Mutating a minibinder against a Streptomyces aminopeptidase

The site on this Streptomyces aminopeptidase posed a problem of mixed chemistry: a helix with small nonpolar side chains set among arginines and glutamates, flanked by loops and the end of the chain. A 91-residue minibinder had to accommodate greasy and charged groups side by side. All structures and outcomes here were computed, and none was confirmed by experiment.

Target: MDERLRALGLVEGQRAARDLFAEVTARGLIAPGWLDSEVASRIGELARELYPRVPHRPLPVVRSGPRCMPSGSPGSIDDRAIEPDDMVVADLGPMFAGYGTLFARTAVAGRAPERLRLVDDLPKIFTAVRDAFHAELPMTGRQLYAEAEVLAVKAGWVLSARHAGRLTSMPPPEHADGSRPEAWIGPDNDRPLRRTTDEGRQAHWTLEIHLADEHRGFGGSYTGLLDLA

Starting design: SEKFTAEAEEDDENGYVIVINKEGEIARVIVLAPTKNKEVNELYKELIEKIKAKGTVPFDSEDVAKLIKIGESGDSKEAIKLLKKLIKKLD

Computed backbone of the complex, before any changes:
């Protein structure tokens, strides 16, 4: 019973986040000239319009340009205006934390071909990794991470984060530490991903694909449910 | 072919929900949200009623793939074709 409610909530949260981002795109909210914080506020206003039952959501995190790169200090970089051809990551996870859903998408504020290609490759690589997870043989976190690395390199990118996902019940990144490798899709997790957690619940996972072109200095992210959807 | 089971329920806000189980665990959750196409919505209802009438329905991996594609497709002609195939199989 509880497992069913958890699984339904995760999928419903992801559908709501996906529909919100589709409307963000349709309304052109991600565009040059807006501050990252202004775009986040406008997404918040849109969510109040679309989902009035929850009028006071935490704001999303919007990161443009250098703030999309893992090599910087993403949390310490000041707010900035979106510039032409910036990569822009919209992390909607904070808005749907009550469902346990994590969700992020990337857009380009322009038409630069290599940046558009990265954005196009994100869902393709995400889908290929998810398909590998659903194959007959069970995979460990290490094995799935290695698959994501191979796919990124074959597409001409680097996998730019140390982890490619986590348990849906994980605390926010600022509270996470390295003491629980089994809770991550990463090189240190030798446990099968299809398992019962220490709390006695079925494990459900978020897949997080982070790609970068380190030479040209741009990157993006694509986050969603691995197993349930 | 693998053995899955399907169960269905109604969700006041999201329409219909199909829970796919494998080996006693939840493998997928498929939401059939209302569409603008009345034929699709009627086929959703018919499929859900047939699953609910049986309680727990055995599906193979090909059936599950059809359900996943239906959940992703909305009101397309492909969704109607797949819905009709699944409904006929449950007869």
């Amino acid at each position: 019973m509880d497992e069913r409610l958890r699984a339904l909530g995760l999928v419903e949260g992801q559908r709501a986040a996906r529909d919100l981002f589709a409307e963000v795109t349709a309304r052109g909210l991600i565009a040059p000239g807006w501050l990252d914080s202004e775009v986040a506020s406008r997404i918040g206003e849109l969510a109040r319009e679309l989902y009035p039952r929850v009028p006071h959501r935490p704001l999303p995190v919007v990161r443009s340009g250098p703030r999309c790169m893992p090599s910087g200090s993403p949390g310490s970089i000041d707010d900035r205006a979106i510039e032409p051809d910036d990569m822009v990551v919209a992390d909607l996870g904070p808005m749907f934390a009550g469902y346990g859903t994590l969700f992020a998408r990337t857009a380009v504020a322009g038409r630069a071909p290599e940046r558009l290609r990265l954005v196009d490759d994100l869902p393709k690589i995400f889908t290929a990794v998810r398909d590998a997870f659903h194959a007959e043989l069970p995979m460990t976190g290490r094995q799935l991470y290695a698959e994501a690395e191979v796919l990124a390199v074959k597409a001409g990118w680097v996998l730019s984060a140390r982890h490619a996902g986590r348990l849906t019940s994980m605390p926010p990144p600022e509270h996470a530490d390295g003491s629980r490798p089994e809770a991550w899709i990463g090189p240190d997790n030798d446990r099968p991903l299809r398992r019962t957690t220490d709390e006695g619940r079925q494990a459900h996972w978020t897949l997080e694909i982070h790609l970068a072109d380190e030479h040209r200095g741009f990157g993006g992210s694509y986050t969603g449910l691995l197993d349930l959807a | 072919s693998e053995k899955f089971t399907a169960e269905a329920e109604e969700d006041d806000e999201n329409g219909y929900v199909i829970v796919i189980n494998k080996e006693g665990e939840i493998a997928r959750v498929i939401v059939l949200a209302p569409t603008k196409n009345k034929e699709v919505n009627e086929l959703y209802k018919e499929l859900i009623e047939k699953i609910k009438a049986k309680g727990t329905v055995p599906f193979d991996s090909e059936d599950v793939a059809k359900l996943i594609k239906i959940g992703e497709s909305g009101d397309s002609k492909e969704a109607i074709k797949l819905l009709k195939k699944l409904i006929k199989k449950l007869d």

Each step mutated the binder and was compared with the working design, the best one up to that point.

Step 1. I26→T scored below the starting design. This loop isoleucine had rested against target R4 and A7. Threonine kept A7 and the backbone hydrogen bond to target Q202 but lost R4, suggesting that it offered too little nonpolar surface.

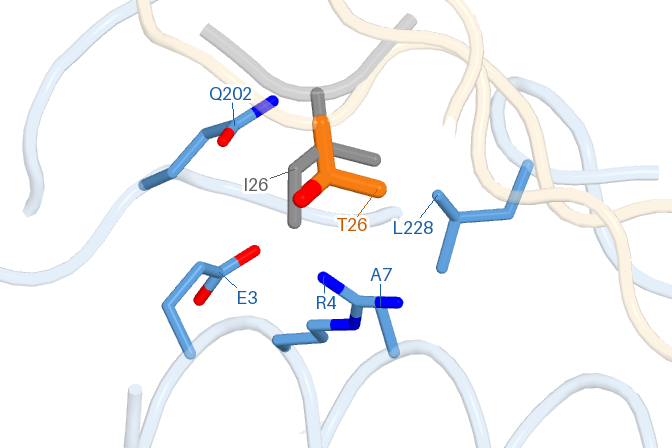
I26→T near target R4, A7 and Q202, with the old side chain gray, the new one orange and target residues blue. Here and below, any dashes link polar atoms that lie close in one sampled model; the text goes by what most predictions agree on, which may be fewer bonds.

Step 2. E7→I with V29→I made no appreciable difference. On the first strand, I7 replaced a salt bridge to target R4 with packing against it. On the third, I29 preserved valine's contacts with target A7, L8 and V11 and its backbone hydrogen bond to L228. Nearby packing was redistributed, and the pair was not kept.

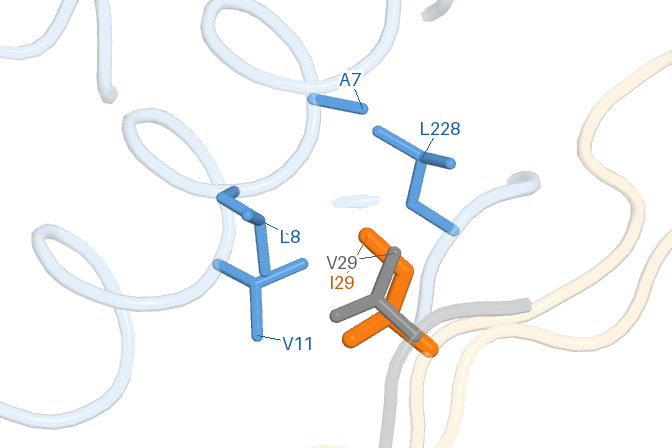
V29→I with target A7, L8, V11 and L228.

Step 3. E9→D scored level with the working design and was set aside. The shorter acid on the first strand still formed the salt bridge to target R4.

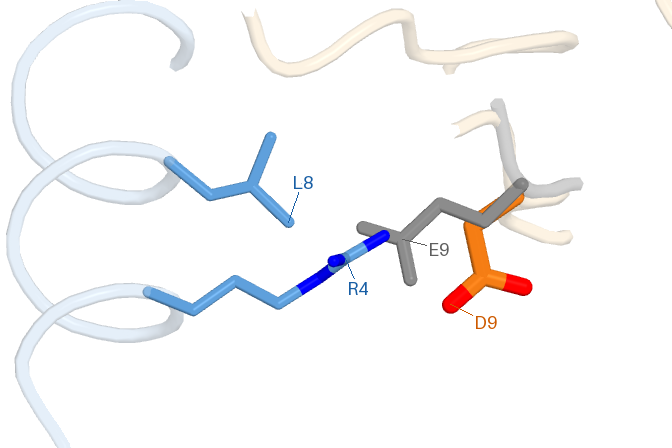
E9→D with target R4 and L8.

Step 4. E7→P with R28→E was strongly disfavored by the calculation. No reliable binding arrangement emerged. Binder E7 had paired with target R4, and binder R28, on the third strand, had packed against and hydrogen-bonded to target H134. Proline can disrupt a strand and glutamate reversed a charge, so either could have been responsible.

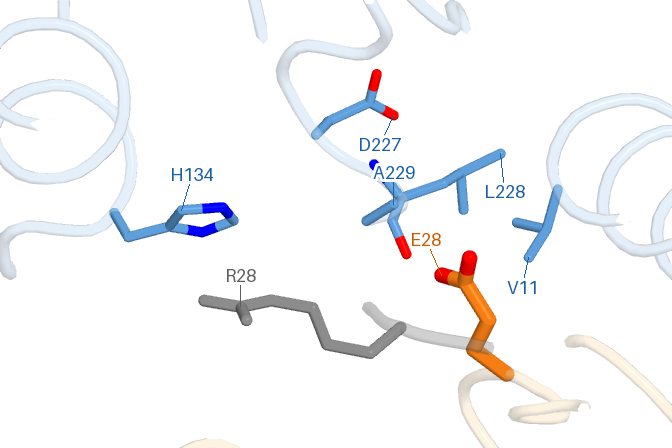
R28→E laid onto the earlier pose, with target H134, D227, L228 and A229.

Step 5. The predicted effect of E9→I with E13→W was negative. I9 met target L8 instead of pairing with R4, while W13, in a loop, lay against target R53 in place of a salt bridge. Binder V17 and V19 also lost their packing. Two ion pairs had gone at once, and the cost could not be assigned to either mutation.

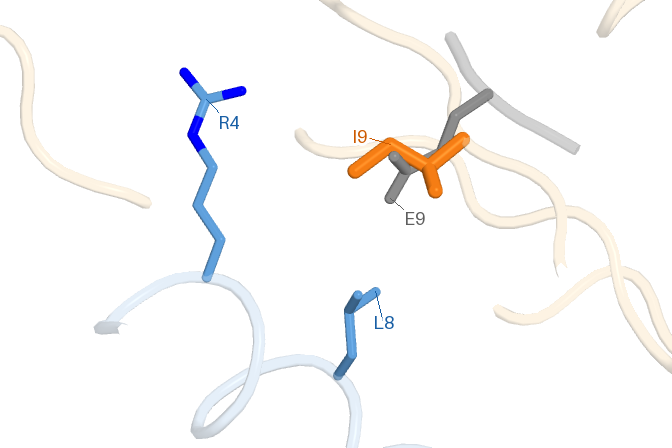
E9→I with target R4 and L8.

Step 6. E9→M scored above the working design and replaced it. Methionine gave up the salt bridge to target R4 and settled against L8, while binder E7 remained available to pair with the arginine. A flexible nonpolar chain plausibly suited the exposed leucine better than an acid did. The gain came despite binder K22 and R28 now lying near target R194 and R130, respectively.

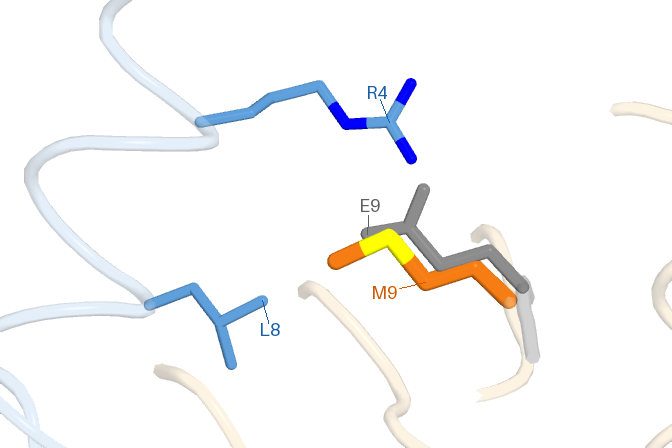
E9→M with target R4 and L8.

Step 7. R28→D had a large negative predicted effect. The arginine had engaged target H134, and with aspartate the binder could no longer be placed with confidence. An acid should have relieved the repulsion from target R130, but it may have been repelled in turn by nearby D227. This made the glutamate in step 4 more suspect, without clearing the proline.

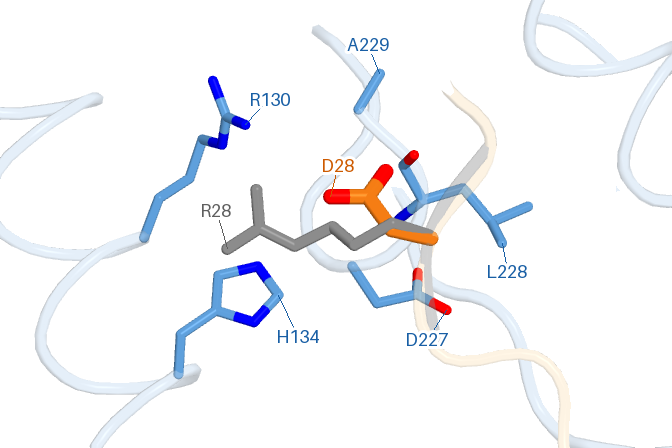
R28→D laid onto the earlier pose, with target R130, H134, D227 and A229.

Step 8. The calculation was indifferent to E62→K, which was not kept. Neither side chain, on the binder's second helix, made lasting contact with the target.

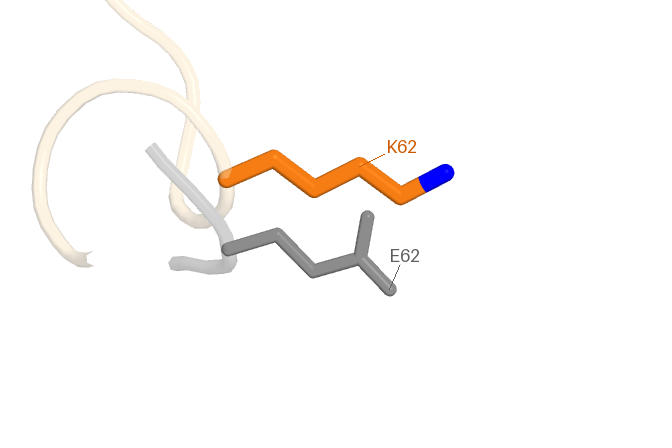
E62→K, with no target residue close enough to be drawn.

Step 9. V29→W scored far below the working design. Valine had fitted against target A7, L8 and V11 while its backbone bonded to L228, whereas the tryptophan variant found no dependable placement. The indole was probably too large for a position held so close to the target.

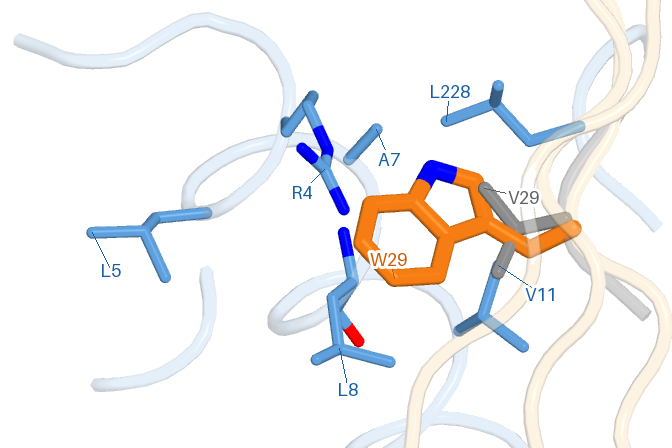
V29→W laid onto the earlier pose, with target A7, L8, V11 and L228.

Step 10. E13→K with R28→Q left the prediction essentially unchanged. K13 switched salt-bridge partners from target R53 to E12. Q28 left target H134 and R130 and hydrogen-bonded to the backbone of A229, while binder V29 lost its bond to L228. Gains and losses may have cancelled, and neither mutation was retained.

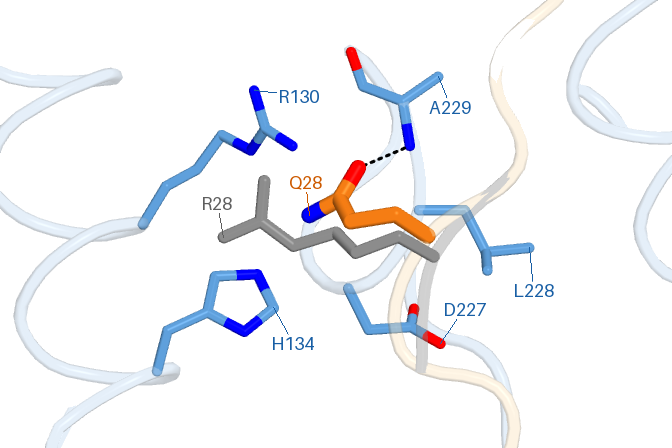
R28→Q with target R130, H134 and A229.

Step 11. R28→L was disfavored by the calculation. Leucine only grazed target L228, the hydrogen bond to H134 disappeared, and the binder shifted, gaining a salt bridge from its D12 to target R53. Considered with the acids and glutamine, this suggested that position 28 preferred a long hydrogen-bond donor.

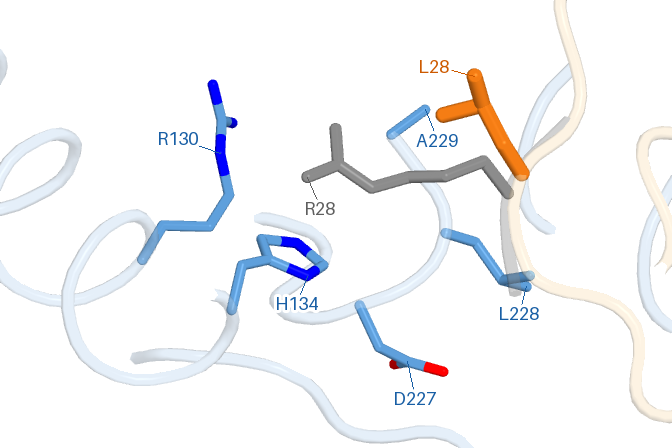
R28→L with target R130, H134 and L228.

Step 12. For V29→L the predicted effect was negative. Leucine touched the same target residues, A7, L8 and V11, and kept the backbone bond to L228, so the contacts did not explain the loss. One possibility was that β-branched valine and isoleucine suited this strand better.

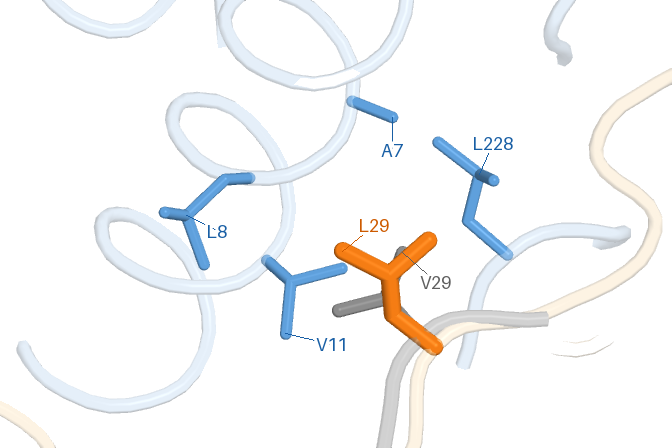
V29→L with target A7, L8, V11 and L228.

Step 13. I26→L scored about the same as the working design and was left behind. Leucine traded packing on target E3, R4 and A7 for L228, retaining the backbone bond to Q202. Unlike threonine, a hydrophobe of equal size apparently compensated for what it lost.

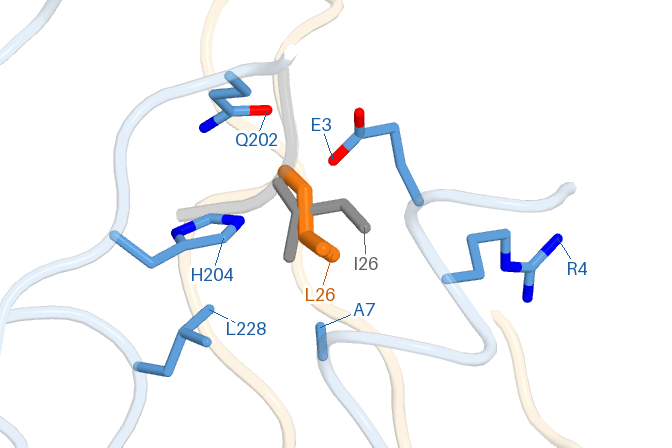
I26→L with target E3, R4, A7, Q202 and L228.

Step 14. E13→P with V31→W scored below the working design. Proline lost the salt bridge to target R53 and found no stable partner. W31, on the third strand, added target E12 to valine's contact with R15, while binder N14 lost its hold on E12. Crowding or a stiffened loop could have contributed, but the two were not separated.

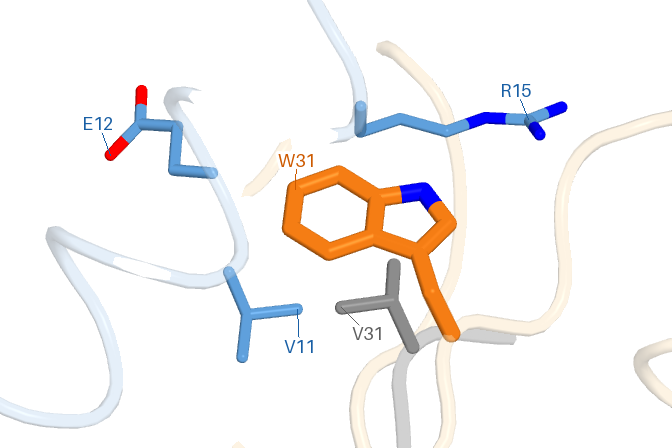
V31→W with target V11, E12 and R15.

Step 15. D11→N with N14→S was favored by the calculation, and both loop mutations entered the working design. Binder D11 had sat near target E12, acid against acid, whereas neutral N11 packed on target L8. S14 preserved the hydrogen bond and packing with E12. Relief of repulsion was a plausible cause, although neither mutation was tried alone.

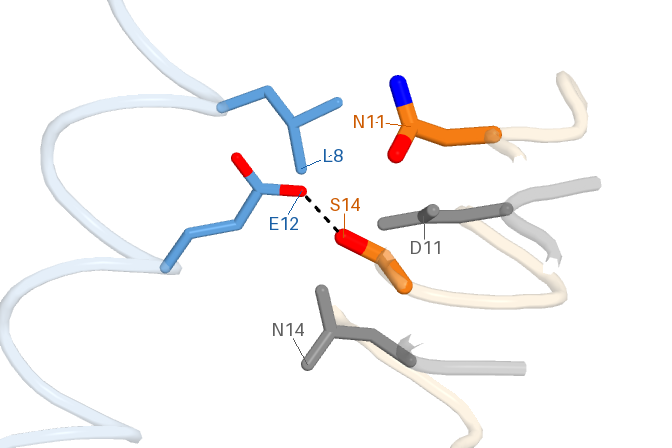
D11→N and N14→S with target L8 and E12.

Step 16. The predicted effect of M9→E was negative, so methionine stayed. It had by then only brushed target L5 and L8. Glutamate restored the salt bridge to R4, but binder N11 lost its contact with L8. As in step 6, covering the leucine appeared to be worth more than this ion pair.

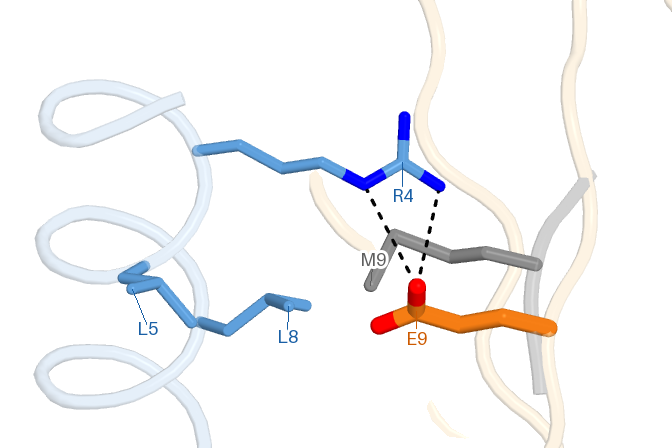
M9→E with target R4, L5 and L8.

Step 17. E25→F was favored by the calculation and carried forward. The loop glutamate had touched only target Q202, while phenylalanine also packed against R194 and R195, whose long side chains can suit an aromatic ring. The binder shifted, bringing its M9 onto target R4 and its Y16 onto L8 and E12. Binder N11 and V17 left L8, and S14 lost its hydrogen bond, so the gain may have reflected the whole rearrangement.

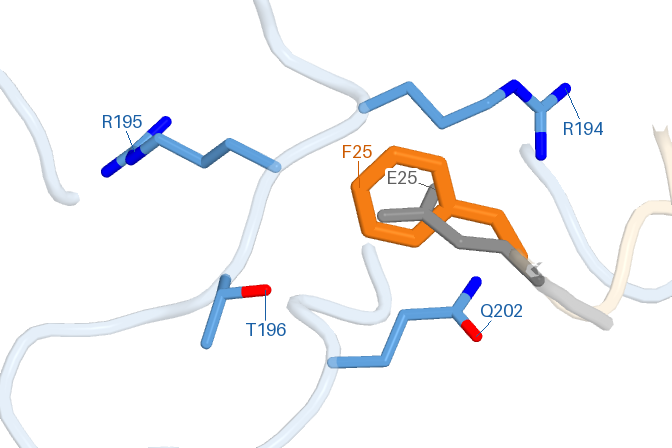
E25→F with target R194, R195, T196 and Q202.

The best design overall combined E9→M, D11→N, N14→S and E25→F. It scored far above the start, with a confidently predicted interface.

Final design: SEKFTAEAMENDESGYVIVINKEGFIARVIVLAPTKNKEVNELYKELIEKIKAKGTVPFDSEDVAKLIKIGESGDSKEAIKLLKKLIKKLD

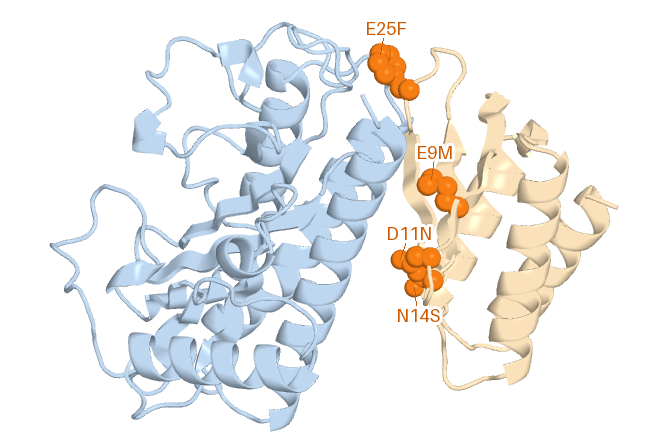
The final complex, with the target pale blue, the binder pale orange and side chains that differ from the start as orange spheres.

For this target, the predictions favored nonpolar cover over the helix: methionine at binder position 9, joined by Y16 and I18 on target L8, and a compact β-branched residue at 29, beside target V11 and backbone-bonded to L228. Against the target's loop around R194 and Q202, they favored phenylalanine at binder 25 and a sizeable aliphatic residue at 26. Position 28 did best with a long hydrogen-bond donor reaching target H134 or A229. Neutral polar residues at binder 11 and 14 were favored as a pair. Binder E7 and E13 retained salt bridges to target R4 and R53, and V31 packed on target V11 and R15, though none of these three was tested alone.

The clearest things to avoid were an acid at 28 and tryptophan at 29. Smaller predicted penalties came from leucine at either position, threonine at 26, and glutamate in place of methionine at 9.